# Minibinder design against a CdiI immunity protein

The target is a CdiI immunity protein domain-containing protein from Amycolatopsis.

Target sequence: MNEQLERWKLLRRLAADYLWRWDIYGVGEDRQFAPTEYDDWAEDLTKVLMREPTRETVRAVLARRIAEDGISGESLGSFDIDGLLAEIGSSKER

Starting binder sequence: GAEEAVEAYIRAAAAGPDSPEYKDFMRENGLKSERDLGKFFRSLVSQLSIEQIEAVLERVEEMKPYLSKGDYKRIVRLTEAQLERRLA

Predicted starting complex, target first:
């Protein structure tokens, strides 16, 4: 299996996990009926995570998605950027 | 009740997230975030009959040109999720 593909799969899983913890739309328990709600967000976020992500680049991609959807940007502060970056850094240090 | 609150949200959303109508809706219901709004909307549609749920879906399609992508997605996805929950 291609190492880059496996990294993509790992980061995609992490991106989705953090997006669902954040759950900007409040889907909650209805996730089982809307499992793809954040798929396009996760795709865009994973592209950033593959290329030496920073707090600034992660914040920027989320802000762009928020603006495209026309919703309030005040929720951005509750996304756990530092936790995500720490988890990615930990996976590299194994 | 819940039917009236759903209509109030749809009208507020159609006026836009920066509108007085939207801000009043959020304040009157104690909602401080998009996530709170989603949770609240889920609770409202869970109280509706199947006929009322179908009416919400028709209503949101009529209002689609006036809704942000986010508000449209919220209404459709959470309302359809409730319908699927009932039919499962």
């Amino acid at each position: 299996m291609n190492e880059q593909l496996e990294r993509w799969k790992l980061l995609r899983r992490l991106a989705a996990d953090y997006l669902w913890r954040w759950d900007i739309y409040g889907v909650g328990e209805d996730r089982q009926f809307a499992p793809t709600e954040y798929d396009d967000w996760a795709e865009d976020l994973t592209k950033v995570l593959m290329r030496e992500p920073t707090r600034e680049t992660v914040r920027a991609v989320l802000a762009r998605r928020i603006a495209e959807d026309g919703i309030s940007g005040e929720s951005l502060g509750s996304f756990d950027i530092d936790g995500l970056l720490a988890e990615i850094g930990s996976s590299k240090e194994r | 009740g819940a039917e009236e609150a759903v209509e109030a949200y749809i009208r507020a959303a159609a006026a836009g997230p920066d509108s007085p109508e939207y801000k009043d809706f959020m304040r009157e219901n104690g909602l401080k975030s998009e996530r709170d709004l989603g949770k609240f909307f889920r609770s409202l549609v869970s109280q509706l009959s199947i006929e009322q749920i179908e009416a919400v879906l028709e209503r949101v399609e009529e209002m689609k040109p006036y809704l942000s992508k986010g508000d449209y997605k919220r209404i459709v996805r959470l309302t359809e999720a409730q319908l699927e929950r009932r039919l499962a």

Every structure and outcome here comes from computation, and no affinity has been measured.

## Isoleucine 75 to methionine

Swapping isoleucine 75 for methionine is predicted to leave binding about equally good. Neither side chain, in the binder's helix 5, keeps steady contact with the target, which probably explains the indifference. Ile75 stays.

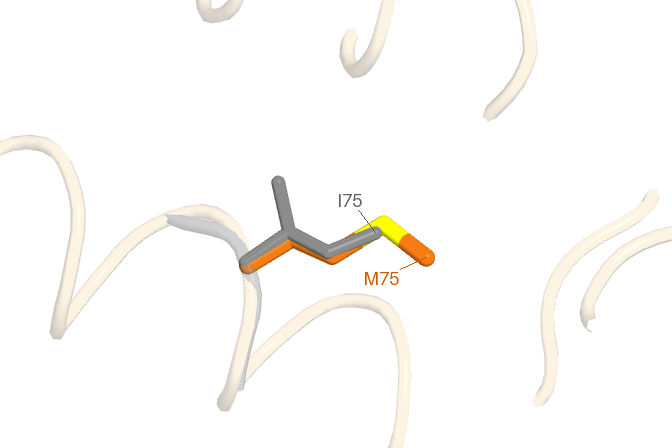
Isoleucine 75 to methionine, with the old side chain gray, the new one orange, and no target residue (otherwise blue) close enough to draw. Dashes in these pictures mark polar contacts in a single prediction; the text follows the consensus of the predictions, so the two can differ.

## Arginine 85 to lysine

What the arginine 85 to lysine variant does to predicted binding is essentially nothing. Both residues, in helix 5, form a salt bridge with target Asp30 and rest against target Phe33. A long, positive side chain of either kind seems to serve, and Arg85 stays.

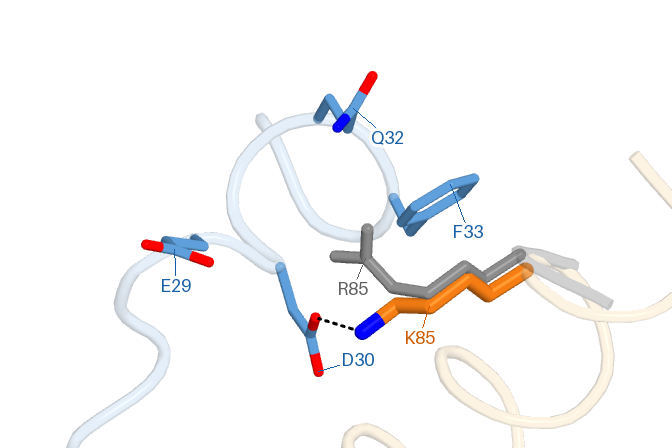
Arginine 85 to lysine, with target Glu29, Asp30, Gln32 and Phe33.

## Glutamate 34 to lysine and serine 68 to lysine

The predicted outcome of changing glutamate 34 and serine 68 to lysine is a large loss of binding. Binder Glu34, in helix 3, lies against target Ile71 and Ser72 and hydrogen bonds to the latter's backbone, while binder Ser68, in a loop, touches target Gly70. The variant has no reliable placement on the target, and the blame cannot be divided. Both swaps are dropped.

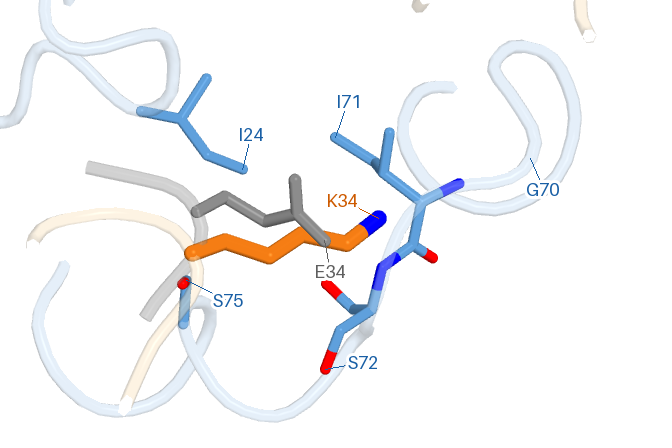
Glutamate 34 to lysine, overlaid on the earlier pose, with target Ile24, Gly70, Ile71, Ser72 and Ser75.

## Leucine 67 to proline

The computed effect of leucine 67 to proline on binding is strongly negative. Leu67 has no lasting target contact, yet the variant no longer docks convincingly. Proline restricts the backbone and may distort the loop leading into the binder's helix 5. Leu67 stays.

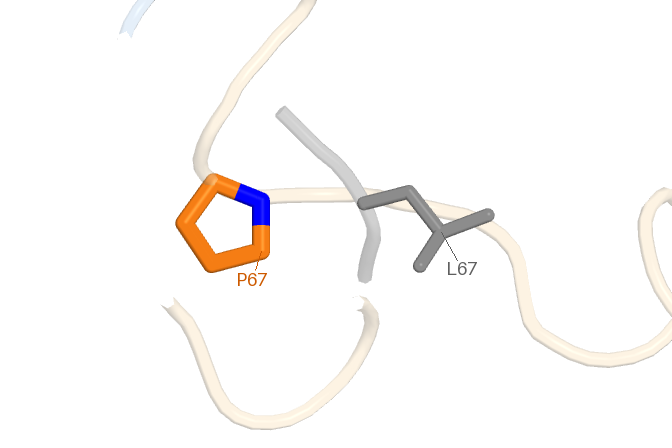
Leucine 67 to proline, overlaid on the earlier pose, with no target residue near enough to draw.

## Arginine 77 to glutamine

When arginine 77 becomes glutamine, the modelled grip on the target weakens. Arg77, in helix 5, forms a salt bridge with target Glu37, which neutral glutamine only touches. Binder Lys73 also loses its packing against target Tyr25. The charge pair appears to matter, and Arg77 stays.

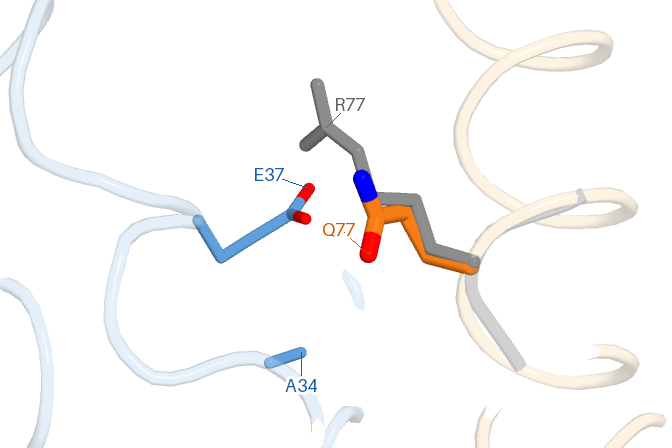
Arginine 77 to glutamine, with target Ala34 and Glu37.

## Serine 68 to aspartate

Changing serine 68 to aspartate leaves the predicted hold far looser than in the best design so far. The loop serine sits against target Gly70, but the variant finds no dependable binding position. Repulsion from nearby target Asp69 is plausible, as is a disturbed loop. The swap is dropped.

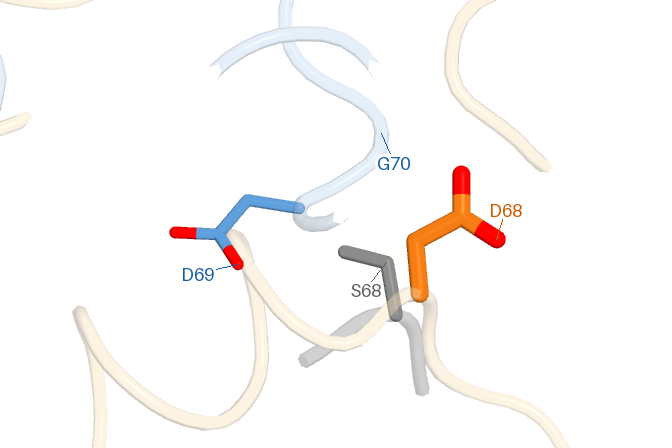
Serine 68 to aspartate, with target Asp69 and Gly70.

## Arginine 35 to glutamine

Swapping arginine 35 for glutamine is expected to give a stronger binder. Arg35, in helix 3, offers only a hydrogen bond between its backbone and that of target Ile24. Glutamine keeps this, packs against Ile24, and adds hydrogen bonds to the target's Trp22 backbone and Ser75. Its shorter, neutral amide seems well matched to these polar groups.

Elsewhere, binder Lys73 gains a salt bridge with target Glu37, while binder Arg42 loses its bridge with target Asp30. This variant becomes the best design so far.

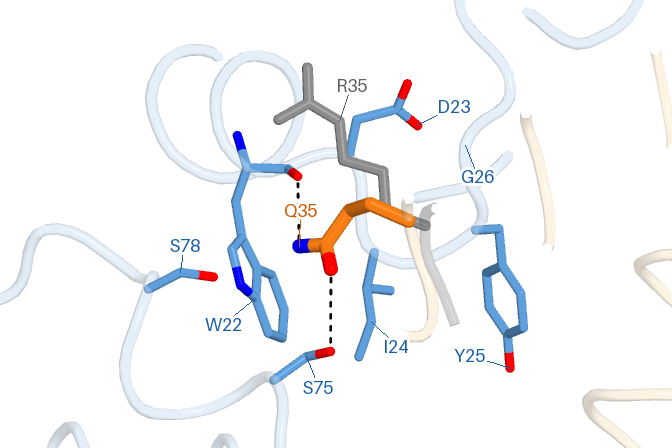
Arginine 35 to glutamine, with target Trp22, Asp23, Ile24, Tyr25, Gly26, Ser75 and Ser78.

## Alanine 81 to glutamate

What the alanine 81 to glutamate variant does to predicted binding is reduce it sharply. Ala81, in helix 5, fits against target Asp30 and Phe33, and with glutamate no credible complex emerges. A larger, negative side chain probably crowds this spot and repels the aspartate. Ala81 stays.

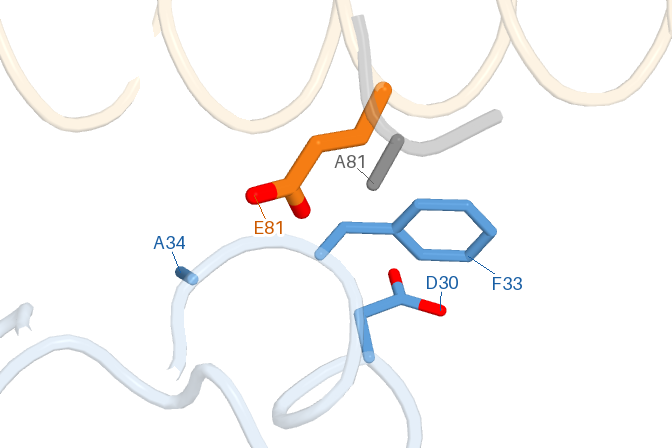
Alanine 81 to glutamate, with target Asp30, Phe33 and Ala34.

## Glutamine 35 to lysine and leucine 78 to valine

The computed outcome of glutamine 35 to lysine with leucine 78 to valine is a large loss of binding. Lys35 packs against target Trp22 and hydrogen bonds to the target backbone at Arg21 and Trp22, but gives up glutamine's bonds to Ile24 and Ser75. In helix 5, Val78 only grazes the target around Tyr25 and Val27, much as leucine does.

Binder Arg42 regains its salt bridge with target Asp30 but loses contacts with Gly26 and Val27, and binder Lys73 nears the like-charged target Arg65. Either swap could be responsible, and neither is kept.

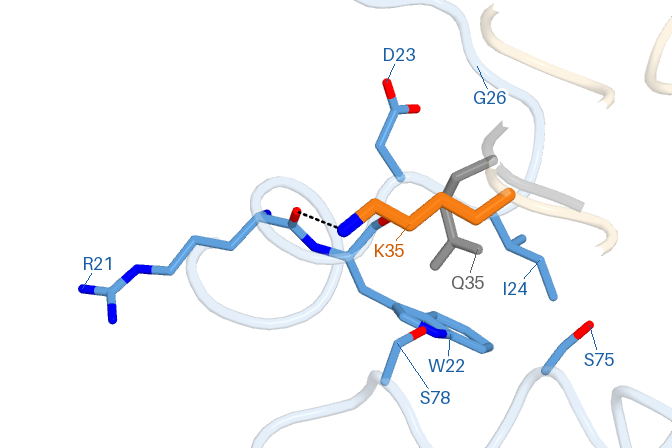
Glutamine 35 to lysine, with target Arg21, Trp22, Asp23, Ile24, Gly26, Ser75 and Ser78.

## Arginine 42 to serine and arginine 74 to aspartate

The predicted effect of arginine 42 to serine with arginine 74 to aspartate is strongly negative. Arg42, in helix 3, hydrogen bonds to the backbone of target Gly26 and Val27 and lies against Val27 and Asp30. Arg74, in helix 5, leans on target Tyr25. The variant's placement is uncertain. Lost reach and lost positive charge facing an acidic surface could both contribute, and both arginines stay.

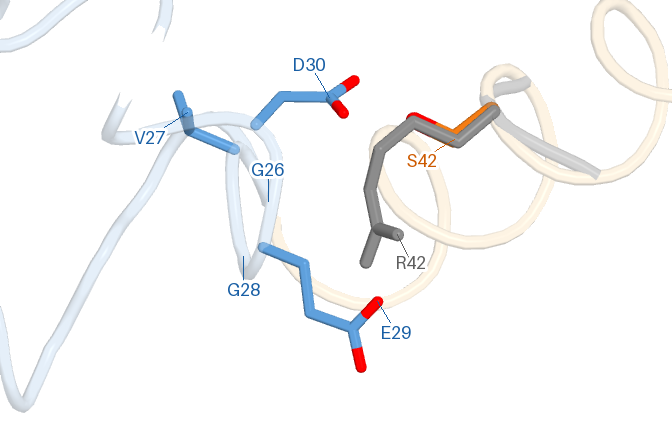
Arginine 42 to serine, overlaid on the earlier pose, with target Gly26, Val27, Gly28, Glu29 and Asp30.

## Glycine 38 to tyrosine

When glycine 38 becomes tyrosine, binding is expected to weaken greatly. Gly38, in helix 3, just brushes target Tyr25 and Gly26, and the variant has no trustworthy docked position. Glycine likely lets the helix approach this target loop, leaving no room for a ring. Gly38 stays.

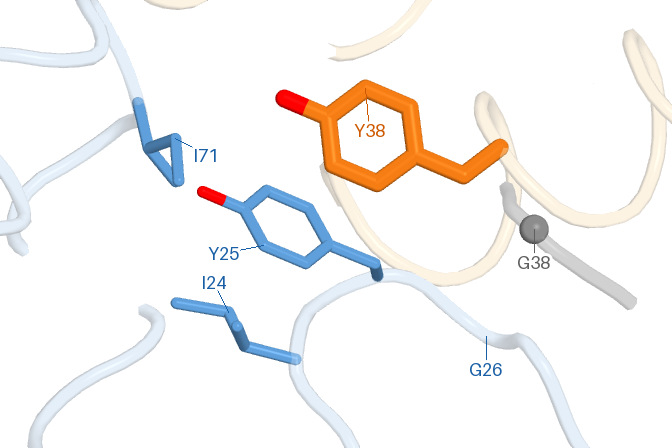
Glycine 38 to tyrosine, with target Ile24, Tyr25, Gly26 and Ile71.

## Aspartate 71 to asparagine and leucine 78 to lysine

Changing aspartate 71 to asparagine and leucine 78 to lysine leaves the modelled hold far looser. Both sit in helix 5. Binder residue 71 shifts from skimming target Ile71 to skimming Asp69 and Gly70. Lys78 goes beyond leucine's light touch, packing against target Tyr25 and hydrogen bonding to its backbone.

Binder Arg42, however, loses its hold on target Gly26 and Val27, while recovering its salt bridge with Asp30. New contacts may thus come at a neighbor's expense, though this variant cannot separate the swaps. It is set aside.

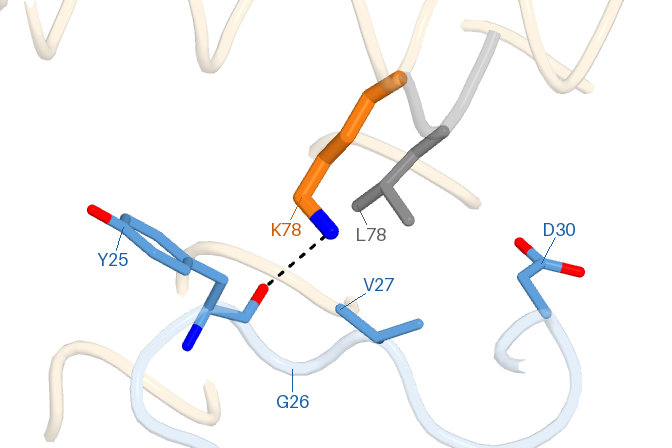
Leucine 78 to lysine, with target Tyr25, Gly26, Val27 and Asp30.

## Arginine 85 to methionine

Swapping arginine 85 for methionine is predicted to give a much weaker binder. Methionine still rests on target Phe33 but cannot form the salt bridge with Asp30. Binder Arg42 and Ser68 also lose backbone bonds to target Gly26 and Gly70, respectively. Since lysine is tolerated here, positive charge looks like the requirement. Arg85 stays.

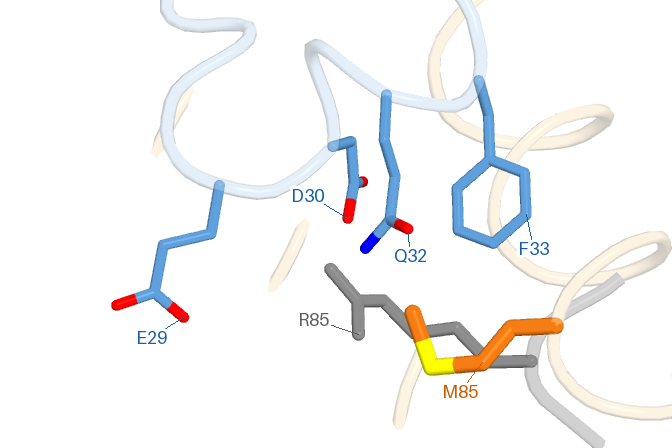
Arginine 85 to methionine, with target Glu29, Asp30, Gln32 and Phe33.

## Aspartate 71 to asparagine

What aspartate 71 to asparagine alone does to computed binding is improve it. Asn71 makes only glancing contact with target Asp69, Gly70 and Ile71, so the benefit may come from removing a negative charge near Asp69. Binder Arg74 gains a hydrogen bond to the target's Tyr25 backbone and binder Pro17 meets target Ser72, while binder Lys69 loses contact with target Asp69.

This variant becomes the best design so far, and it points to Lys78 as the liability in the earlier pairing.

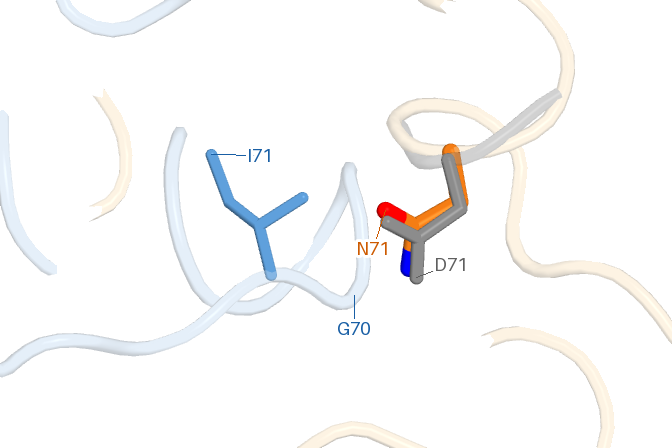
Aspartate 71 to asparagine, with target Gly70 and Ile71.

## Leucine 78 to asparagine

The expected outcome of leucine 78 to asparagine is a loss of binding. Leucine now packs against target Asp30, which asparagine scarcely reaches. Binder Arg42 loses its packing on target Val27, and binder Arg74 and Arg85 lose backbone bonds to target Tyr25 and Glu29. Leucine's nonpolar bulk may support the surrounding contacts, and it stays.

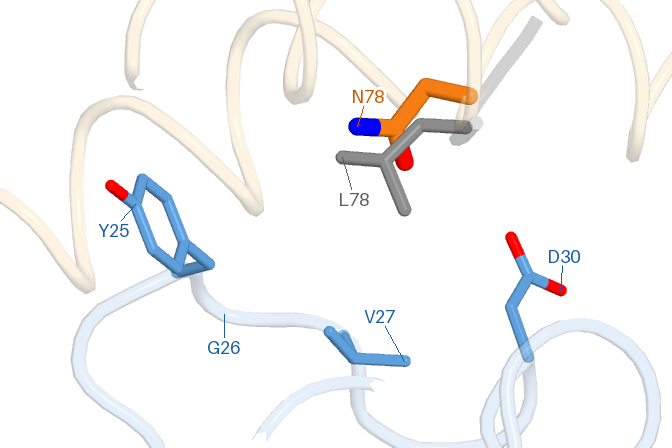
Leucine 78 to asparagine, with target Tyr25, Gly26, Val27 and Asp30.

## Glutamine 35 to tryptophan

The modelled effect of glutamine 35 to tryptophan on binding is strongly negative. Tryptophan keeps the backbone bond with target Ile24 and lies against Asp23 and Gly26, but forfeits the hydrogen bonds to Trp22 and Ser75. Binder Glu34 also loses its bond to target Ser75, and binder Lys73 its bridge with target Glu37. Bulk seems a poor substitute for well-placed polar groups, so Gln35 stays.

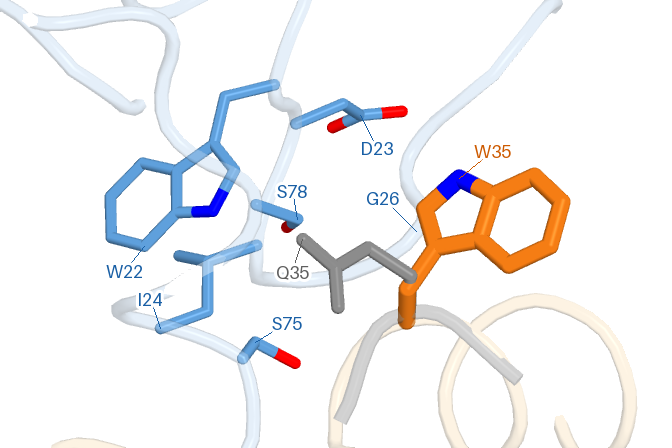
Glutamine 35 to tryptophan, with target Trp22, Asp23, Ile24, Gly26, Ser75 and Ser78.

## Glutamate 34 to lysine and arginine 85 to tyrosine

When glutamate 34 becomes lysine and arginine 85 becomes tyrosine, predicted binding weakens greatly. No reliable pose remains to compare with Glu34's contacts at target Ile24, Ile71, Ser72 and Ser75, or Arg85's at target Glu29, Asp30 and Phe33. Tyrosine, like methionine, lacks the charge to pair with Asp30, so Lys34 cannot be singled out. Both swaps are dropped.

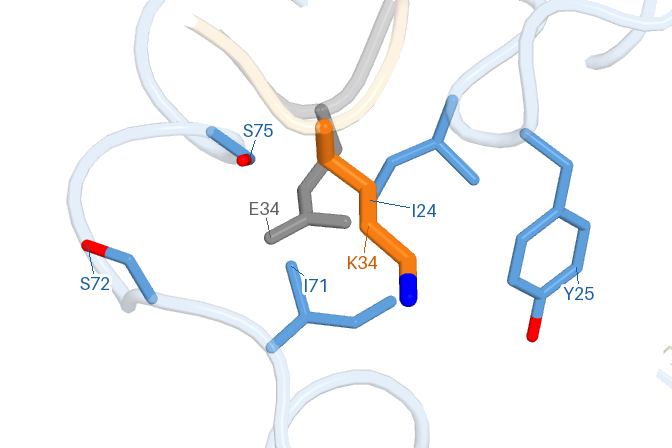
Glutamate 34 to lysine, with target Ile24, Tyr25, Ile71, Ser72 and Ser75.

## Serine 33 to lysine and glutamate 34 to glutamine

Changing serine 33 to lysine and glutamate 34 to glutamine leaves the computed hold far looser. Loop residue 33 loses its faint contact with target Ser75. Gln34 still packs against target Ile24 and Ile71 but no longer bonds to Ser72 or Ser75. Binder Gln35 loses its bonds to target Ile24 and Ser75, and binder Ser68 its bond to target Gly70.

A new salt bridge from binder Lys73 to target Asp40 apparently cannot compensate. Either swap may be the cause, and neither is kept.

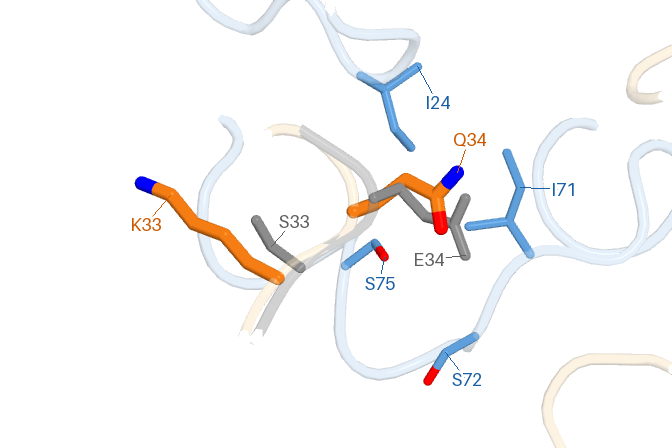
Serine 33 to lysine and glutamate 34 to glutamine, with target Ile24, Ile71, Ser72 and Ser75.

## Proline 17 to histidine and glutamate 34 to asparagine

Swapping proline 17 for histidine and glutamate 34 for asparagine is predicted to give a stronger binder. In its loop, His17 keeps proline's packing against target Ile71 and Ser72 and also reaches Gly70, hydrogen bonding to its backbone as proline cannot. Asn34 retains glutamate's packing on target Ile24 and Ile71 and its bonds to Ser72 and Ser75, and adds a side-chain hydrogen bond to Ser75.

Binder Gln35 and Lys69 gain contact with target Asp23 and Asp69, respectively, while binder Arg74 and Arg85 lose their backbone bonds to the target. The credit cannot be split between the swaps, and both are carried forward.

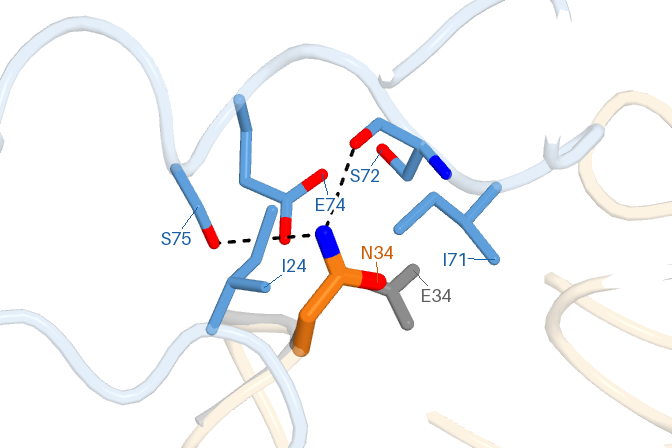
Glutamate 34 to asparagine, with target Ile24, Ile71, Ser72, Glu74 and Ser75.

## The final design

The best design overall combines proline 17 to histidine, glutamate 34 to asparagine, arginine 35 to glutamine and aspartate 71 to asparagine. It is predicted to bind far better than the starting design, with a confidently modelled interface.

Final binder sequence: GAEEAVEAYIRAAAAGHDSPEYKDFMRENGLKSNQDLGKFFRSLVSQLSIEQIEAVLERVEEMKPYLSKGNYKRIVRLTEAQLERRLA

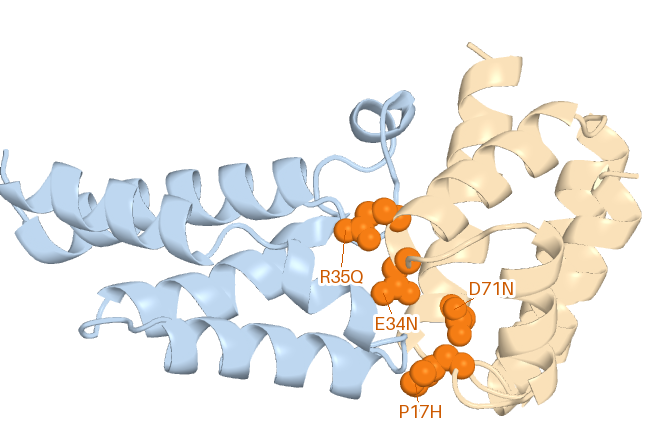
The final complex, with the target pale blue, the binder pale orange, and side chains that differ from the start as orange spheres.

## What this target wants from a binder

The predictions favor compact, neutral hydrogen-bonding groups where helix 3 meets target Trp22, Ile24, Ser72 and Ser75. Binder Gln35 is the clearest case, with Asn34 and the loop's His17 supported as a pair. Binder Arg42 supplies the reach to bond with the backbone of target Gly26 and Val27.

Along helix 5, they favor long, positive side chains facing the target's acids: Lys69 and Lys73 at Asp69, Arg77 at Glu37, and arginine or lysine 85 at Asp30. Neutral asparagine is preferred to aspartate at binder position 71. The target's aromatic rings provide packing surfaces, Tyr25 for binder Lys73 and Arg74, and Phe33 for binder Ala81, Glu84 and Arg85. Close approaches seem to need the binder's small Gly38, Ser68 and Ala81, with nonpolar Leu78 beside target Val27.

The predictions argue against large rings at binder positions 35 and 38, acids at 68 and 81, proline at 67, polar replacements at 78, and loss of positive charge at 77 or 85.